# Side-chain replacements in a minibinder against the toxin RelE

The target is the addiction module toxin RelE from Bacteroidota, possibly a single domain of it: MARRLIWSVEARNSRKSIFDYWNNRNKSKVYSRKLNLLFNTNLKIVIQLPESGKPTFREDTKFIIVSHFEVFYKITPNEIVVLDIWDTRQNPENFQIK

The starting design is a 94-residue helical minibinder: SEEEDRRREEREDRLFRLYRKLRNRLAYLVERAAKEAGEEAEARRVLAEFEREVAAAGGGRTDSEEELAEKMRALKRIYEELRRKLKALVARGQ

Predicted starting complex, target first:
Amino acid sequence: MARRLIWSVEARNSRKSIFDYWNNRNKSKVYSRKLNLLFNTNLKIVIQLPESGKPTFREDTKFIIVSHFEVFYKITPNEIVVLDIWDTRQNPENFQIK
Amino acid sequence: SEEEDRRREEREDRLFRLYRKLRNRLAYLVERAAKEAGEEAEARRVLAEFEREVAAAGGGRTDSEEELAEKMRALKRIYEELRRKLKALVARGQ
């Protein structure tokens, strides 16, 4: 039986922040809807091949690259839990928003 | 117990968030150093070293807040040491 896909609170907050940013910038939901489909399409692949993601220091936690985002997930017997989404273009030391 | 497992998982999630933050900062610096210094391969090996050292110091179960704090301090220490190594590498390449 395939694992269920669960979005953690933190991951839902990150996704919302990403969508809010693009919705506001573009004055449209077109791009954020495309992103949502892209995340879901790639996570469907993760459900089928959970060990195919890139490793982290935790054996049960991996990530995939979707466009310019890293999507971190945890593997349990019954679930794939999305832990966070990170924008790889963001400079974490300097300035997050101008 | 189920509550104890949940608390342990929360601690490990907190440690993971620190790891990701430090990793992303170091990876950004590595990419800059690779572009600026003539030692691209050595700069990229710094990130690989970070992953190995973090796995040794932060891996496994985290069964208490005291253990979590110790692991978090270790990750920060590893980050700072490798950041300094990277900056020294860039300075020598100048």
């Amino acid at each position: 039986m395939a694992r269920r896909l669960i979005w953690s609170v933190e991951a839902r907050n990150s996704r919302k922040s990403i969508f809010d940013y693009w919705n506001n910038r573009n004055k449209s939901k077109v791009y954020s809807r495309k992103l949502n489909l892209l995340f879901n399409t790639n996570l469907k692949i993760v459900i089928q091949l959970p060990e195919s993601g890139k490793p982290t220091f935790r054996e049960d936690t991996k990530f995939i690259i979707v466009s310019h985002f890293e999507v971190f997930y945890k593997i349990t017997p019954n679930e794939i839990v999305v832990l966070d989404i990170w924008d790889t273009r963001q400079n974490p030391e300097n300035f997050q928003i101008k | 117990s189920e509550e104890e497992d949940r608390r342990r998982e929360e601690r490990e999630d907190r440690l993971f968030r620190l790891y990701r933050k430090l990793r992303n900062r170091l990876a950004y610096l590595v990419e800059r150093a690779a572009k600026e210094a003539g030692e691209e391969a050595e700069a990229r090996r710094v990130l690989a070293e970070f992953e190995r050292e973090v796995a040794a110091a932060g891996g496994g179960r985290t069964d208490s807040e005291e253990e979590l704090a110790e692991k978090m301090r270790a990750l920060k220490r590893i980050y700072e040491e490798l950041r300094r190594k990277l900056k020294a590498l860039v300075a020598r390449g100048q």

The target's site combines strands bearing Glu70, Phe72, Asp84 and Trp86 with a loop around Phe57 and a stretch from Thr88 to Glu93. The binder meets it mainly through helix 1, with helix 2 reaching target Phe57. All structures and binding changes here are computed predictions, and none has been checked by experiment.

Each trial is compared with the parent, the best design so far. Target residues are labelled as such, and all others belong to the binder.

## Trial 1: p.Glu31Tyr

The replacement p.Glu31Tyr is predicted to be advantageous. Glu31, on helix 1, has no stable partner, whereas tyrosine lies against target Arg89. An aromatic face suits arginine's long side chain and flat charged tip, which may explain the gain, although contacts elsewhere also rearrange. This variant becomes the parent.

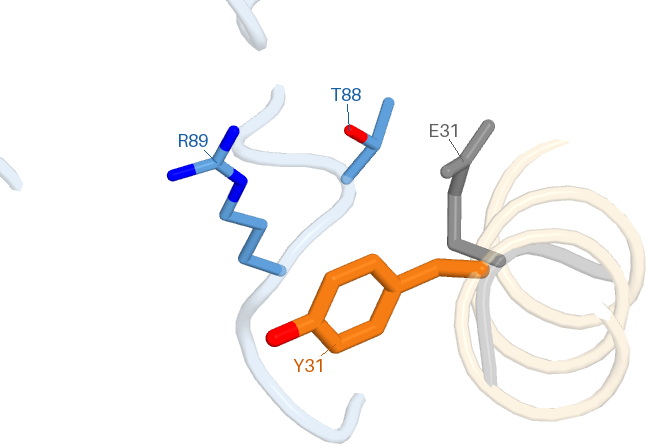
The p.Glu31Tyr site, with the old binder overlaid on the new pose, the old side chain gray, the new one orange, and target Thr88 and Arg89 blue. Only one of the repeated predictions is pictured each time, with dashes for its possible hydrogen bonds; the text counts only contacts that most of the models share.

## Trial 2: p.Asn24Lys + p.Gly58Val

A predicted gain follows p.Asn24Lys + p.Gly58Val. On helix 1, Lys24 keeps asparagine's contact with target Trp86, reaches target Pro92 and forms a salt bridge with target Asp84. On helix 2, valine rests against target Phe57, which glycine only grazes. Either charge pairing or fuller packing could be responsible, and both replacements are carried forward.

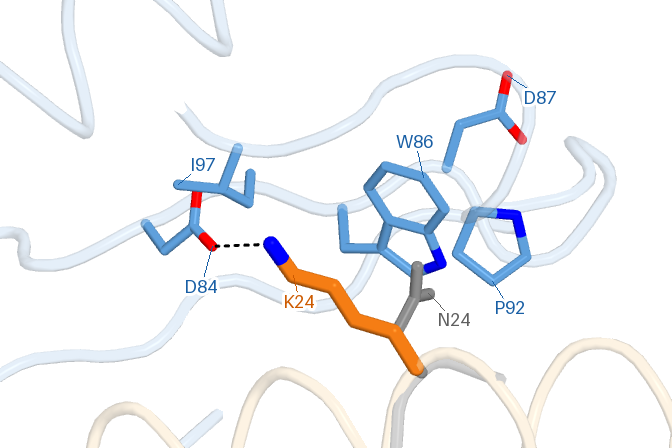
Position 24 in p.Asn24Lys, with target Asp84, Trp86 and Pro92.

## Trial 3: p.Leu15Val + p.Arg25Trp

Together, p.Leu15Val + p.Arg25Trp are predicted to be tolerated. On helix 1, the smaller Val15 still reaches target Phe57. Trp25 spreads over target Asn91, Pro92 and Glu93 but gives up arginine's salt bridge to that glutamate. Broader packing may simply offset the lost charge pair. The parent stays.

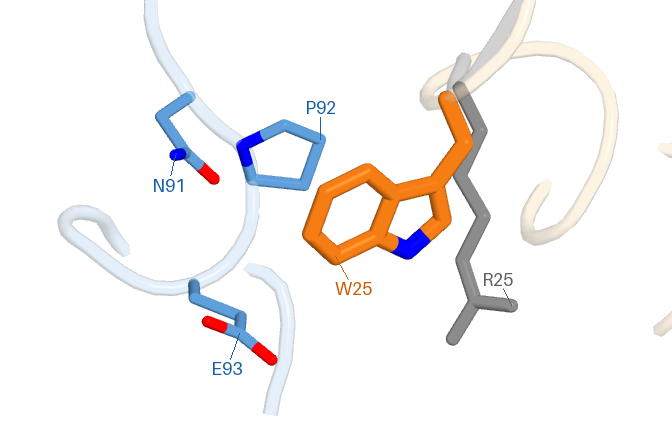
The replacement p.Arg25Trp beside target Asn91, Pro92 and Glu93.

## Trial 4: p.Tyr19Asn + p.Ala55Trp

The pair p.Tyr19Asn + p.Ala55Trp brings a large predicted loss. Asn19 on helix 1 retains target Phe57 but loses target Thr56, while Trp55 on helix 2 extends from target Phe57 to target Pro55 and Thr56. The binder shifts, and Phe16 loses its contacts with this loop. Removing one ring and adding another nearby may spoil the fit.

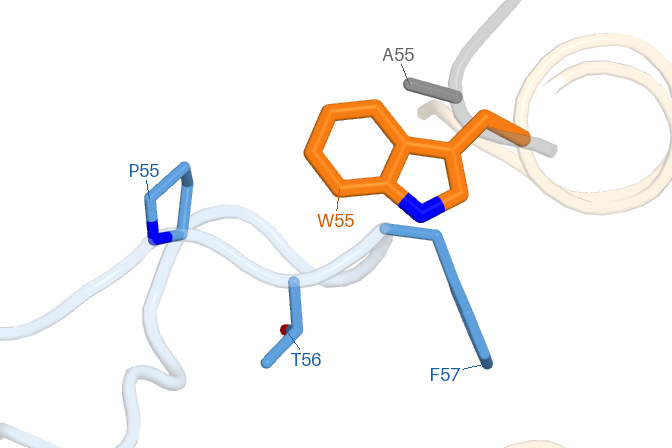
A view of p.Ala55Trp with target Pro55, Thr56 and Phe57.

## Trial 5: p.Lys24Arg + p.Val58Phe

Predicted binding is about unchanged by p.Lys24Arg + p.Val58Phe. Arg24 stays against target Trp86 and Pro92 without lysine's salt bridge, and Phe58 meets target Phe57 as valine does. The larger side chains find no new partners, and neither is kept.

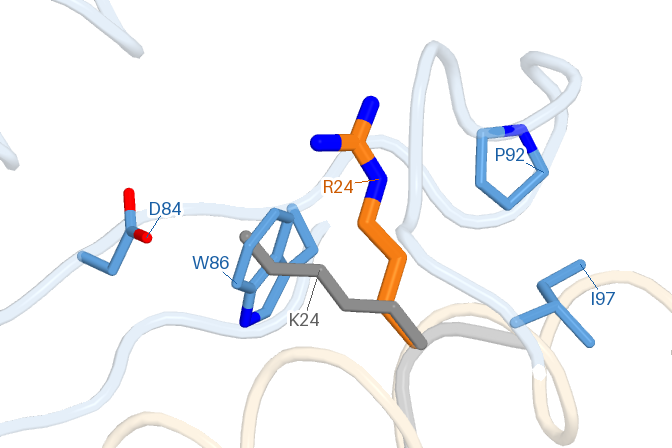
The p.Lys24Arg site among target Asp84, Trp86 and Pro92.

## Trial 6: p.Phe16Leu + p.Arg20Leu

Combining p.Phe16Leu + p.Arg20Leu on helix 1 is predicted to be advantageous. Leu16 keeps target Phe57 and Arg58 but drops phenylalanine's contacts with target Thr56, Thr61, Phe72 and Leu83. Leu20 exchanges arginine's salt bridges to target Glu10 and Asp84 for packing against target Phe72.

Exposed salt bridges often contribute little because water competes for the charges, so covering an aromatic ring with leucine may be the better bargain. The two effects cannot be separated, and both leucines enter the parent.

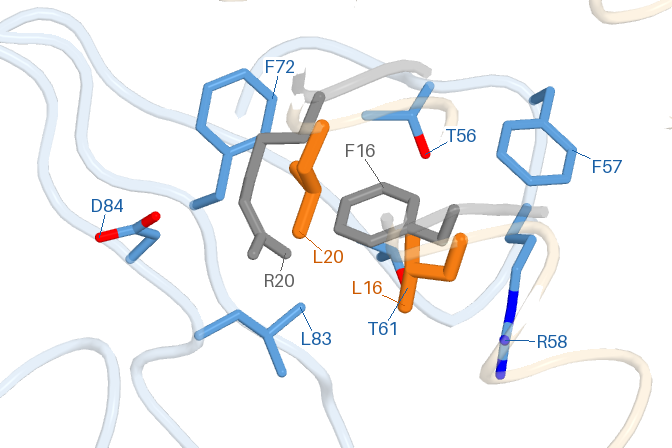
The pair p.Phe16Leu + p.Arg20Leu with target Phe57, Arg58, Phe72 and Asp84.

## Trial 7: p.Lys24Arg + p.Val90Ile

With p.Lys24Arg + p.Val90Ile, the prediction is essentially level. Arg24 again preserves the packing while losing the salt bridge to target Asp84. Position 90, on helix 3, makes no lasting target contact with either side chain. The parent is retained.

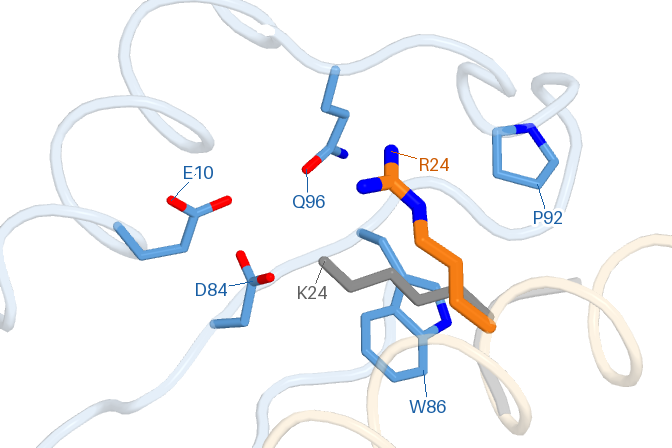
Target Asp84, Trp86, Pro92 and Gln96 around p.Lys24Arg.

## Trial 8: p.Leu16Pro + p.Arg23Lys

The combination p.Leu16Pro + p.Arg23Lys is predicted to be severely damaging. Pro16 touches the same residues as leucine, but proline lacks a backbone amide hydrogen and may distort helix 1. Lys23 keeps target Phe72 and adds target Phe63, yet loses arginine's salt bridge to target Glu70. Either change could contribute.

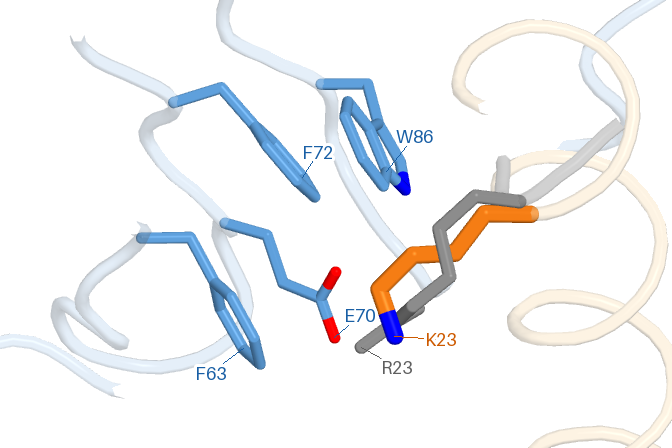
Position 23 in p.Arg23Lys, with target Phe63, Glu70 and Phe72.

## Trial 9: p.Arg25Pro

On its own, p.Arg25Pro is predicted to be tolerated. Proline lies against target Pro92, as arginine does. A proline within a helix is usually costly, and the contacts do not explain why this one escapes a penalty. It is not adopted.

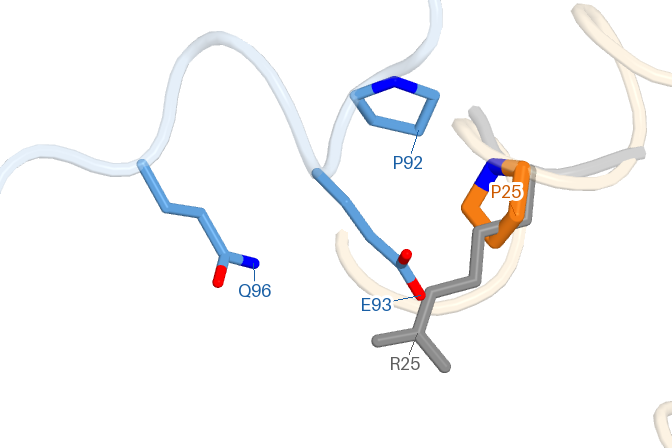
The replacement p.Arg25Pro near target Pro92, Glu93 and Gln96.

## Trial 10: p.Tyr19Glu + p.Tyr31Asp

A large predicted loss accompanies p.Tyr19Glu + p.Tyr31Asp. Glu19 keeps target Phe57 but not target Thr56, and Asp31 loses target Arg89 despite their opposite charges. The binder moves, and Arg23 parts from target Glu70 and Phe72. Carboxylates seem poor substitutes for the aromatic surface at one or both positions.

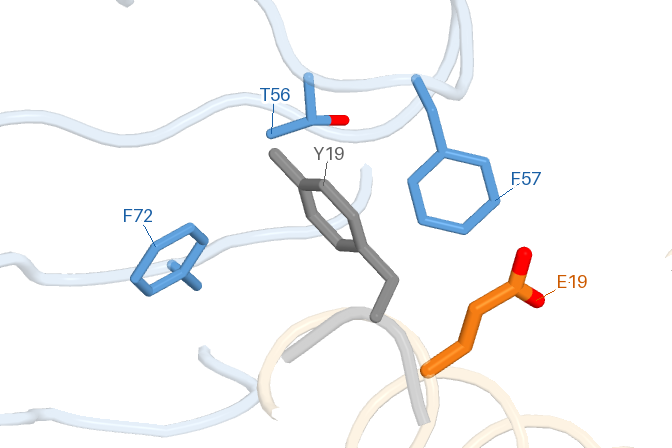
A view of p.Tyr19Glu with target Thr56, Phe57 and Phe72.

## Trial 11: p.Asp13Glu + p.Tyr31Met

Introducing p.Asp13Glu + p.Tyr31Met is predicted to be damaging. Either acid at position 13 of helix 1 only skims target Arg58 and Lys74. Met31 settles against target Thr88 instead of target Arg89, making the lost ring contact the likelier cause, though it is not isolated.

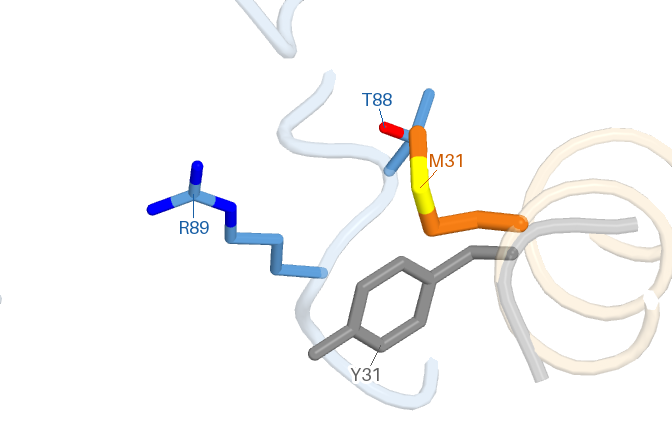
The p.Tyr31Met site beside target Thr88 and Arg89.

## Trial 12: p.Tyr31Arg + p.Glu51Asp

For p.Tyr31Arg + p.Glu51Asp, the predicted loss is large. Arg31 touches target Thr88 and puts a positive charge near target Arg89, so repulsion may compound the removal of tyrosine. Position 51, on helix 2, remains marginal, brushing target Pro55 in place of target Thr56.

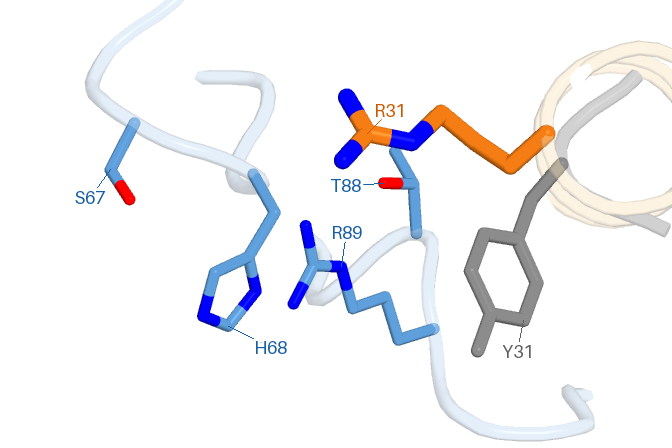
Target Ser67, His68, Thr88 and Arg89 around p.Tyr31Arg.

## Trial 13: p.Ala27Thr + p.Val58Phe

The pair p.Ala27Thr + p.Val58Phe gives a predicted loss. Thr27 on helix 1 forms a hydrogen bond with target Trp86, which alanine scarcely reaches. Phe58 stays on target Phe57, but Ala55 loses that contact. Since Phe58 is tolerated in trial 5, on an earlier parent, suspicion leans toward threonine, whose branched side chain suits helices less well than alanine's methyl group.

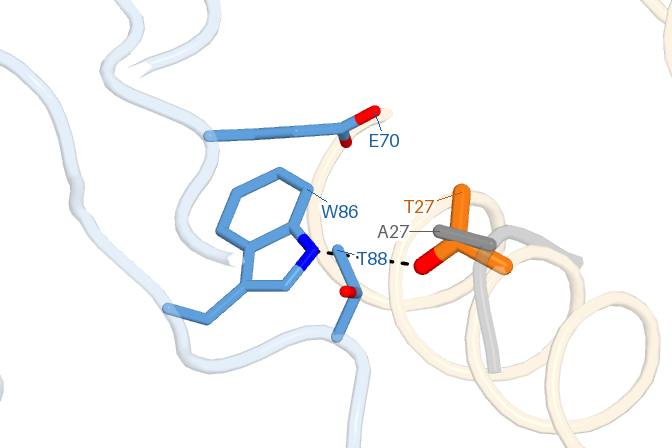
Position 27 in p.Ala27Thr, with target Glu70, Trp86 and Thr88.

## Trial 14: p.Leu15Lys + p.Leu16Tyr

Together, p.Leu15Lys + p.Leu16Tyr are predicted to be damaging. Both positions keep their partners, and Tyr16 adds target Thr61 and Leu83, so the contacts alone do not explain the result. Placing a charge or a hydroxyl near hydrophobic target Phe57 may cost more than the extra packing returns.

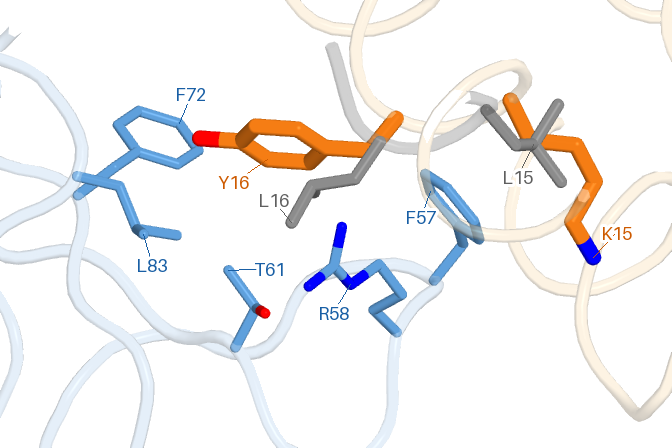
The pair p.Leu15Lys + p.Leu16Tyr with target Phe57, Arg58, Thr61 and Leu83.

## Trial 15: p.Lys24Asn + p.Tyr31Arg

A steep predicted loss follows p.Lys24Asn + p.Tyr31Arg. Asn24 keeps target Trp86 but loses target Pro92 and the salt bridge to target Asp84. Arg31 lies against the like-charged target Arg89, which Tyr28 no longer contacts. The result fits the repulsion suggested in trial 12, though both replacements may contribute.

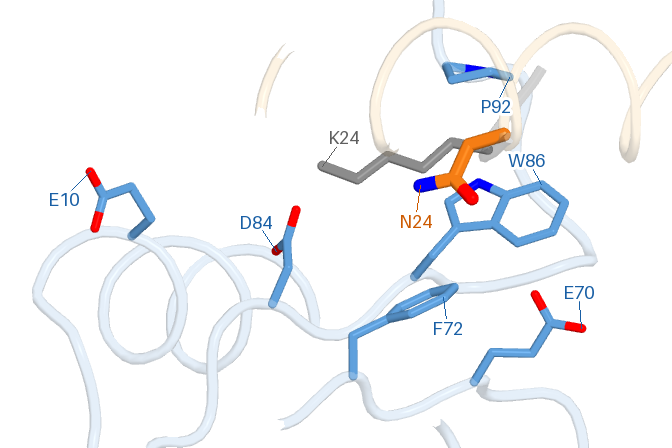
The replacement p.Lys24Asn among target Asp84, Trp86 and Pro92.

## Trial 16: p.Lys24Arg

Alone, p.Lys24Arg is predicted to be tolerated. Arginine loses the salt bridge to target Asp84, keeps target Trp86 and Pro92, and adds target Phe95. This suggests that the bridge is dispensable when a long side chain maintains the packing. The parent keeps lysine.

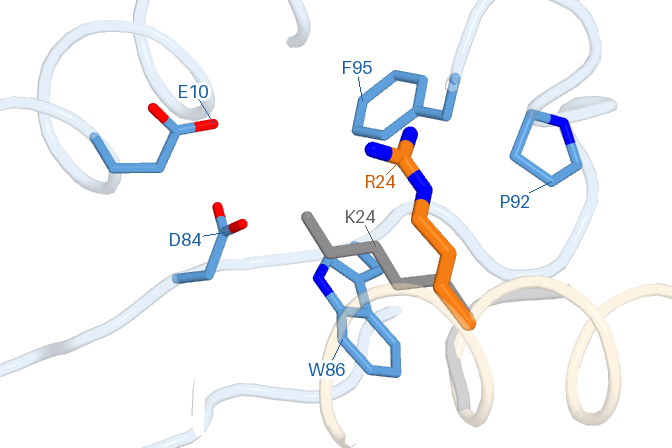
A view of p.Lys24Arg with target Asp84, Trp86, Pro92 and Phe95.

## Trial 17: p.Arg25Leu + p.Tyr28Gln

The combination p.Arg25Leu + p.Tyr28Gln is predicted to be damaging. Tyr28, on helix 1, lies along the target from Arg89 to Pro92, and Arg25 touches target Pro92. Neither new side chain holds a contact, and Lys24 loses its salt bridge. Because position 25 accepts other changes, the missing ring is the more plausible cause.

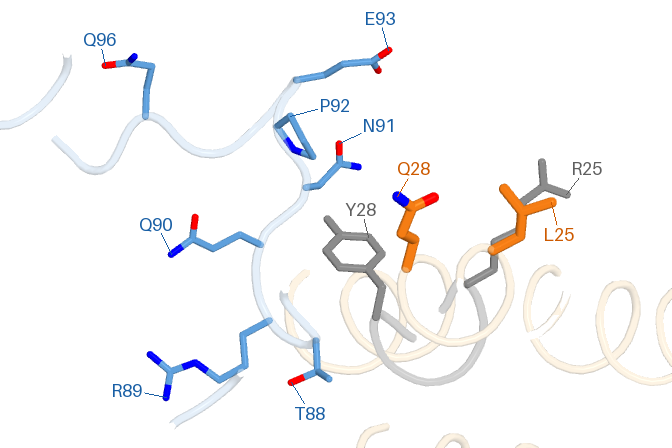
The pair p.Arg25Leu + p.Tyr28Gln beside target Arg89, Gln90, Asn91 and Pro92.

## Trial 18: p.Lys21Ile

Little predicted change comes from p.Lys21Ile. On helix 1, lysine only brushes target Ile97, and isoleucine is similarly peripheral to target Gln96. A hydrophobic side chain appears to have little to cover here, so the parent stands.

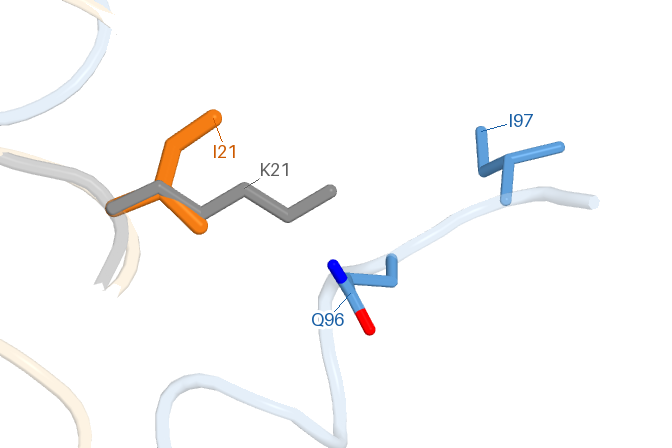
The p.Lys21Ile site near target Gln96 and Ile97.

## The resulting design

The best design overall is the variant from trial 6: SEEEDRRREEREDRLLRLYLKLRKRLAYLVYRAAKEAGEEAEARRVLAEFEREVAAAVGGRTDSEEELAEKMRALKRIYEELRRKLKALVARGQ

It carries p.Phe16Leu + p.Arg20Leu + p.Asn24Lys + p.Glu31Tyr + p.Gly58Val. Its predicted gain over the start is large, and its interface is modelled with confidence.

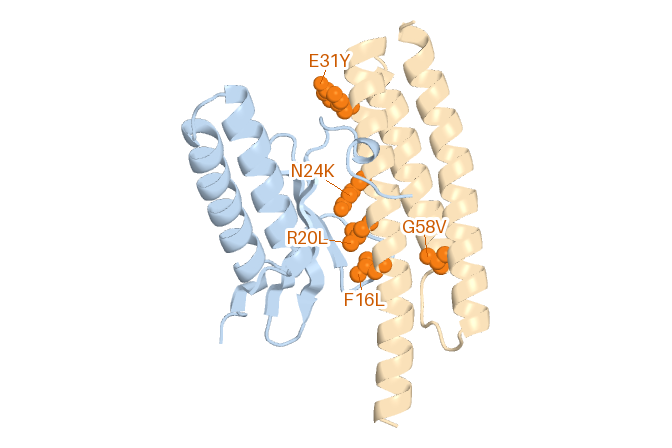
The whole final complex, with the target pale blue, the binder pale orange and side chains that differ from the start as orange spheres.

## What this target wants from a binder

The predictions favor hydrophobic cover for target Phe57, supplied by Leu15, Leu16 and Tyr19 on helix 1 and Val54, Ala55 and Val58 on helix 2. Leucines at 16 and 20 are favored as a pair, with Leu20 against target Phe72. Long, positively charged side chains suit the middle of the site: Arg23 pairs with target Glu70, and lysine or arginine at 24 lies against target Trp86 and Pro92. Tyrosines at 28 and 31 suit the loop around target Arg89, with the most direct evidence for Tyr31.

Positions 21, 25 and 90 appear permissive. The predictions argue against arginine, aspartate or methionine at 31, proline at 16, threonine at 27, and smaller polar residues in place of Tyr19 or Tyr28. They also disfavor tryptophan at 55, and lysine at 15 together with tyrosine at 16. Each warning rests on paired replacements, so individual blame is inferred. Overall, the predictions favor well-fitted nonpolar and aromatic surfaces, with no added positive charge beside target Arg89.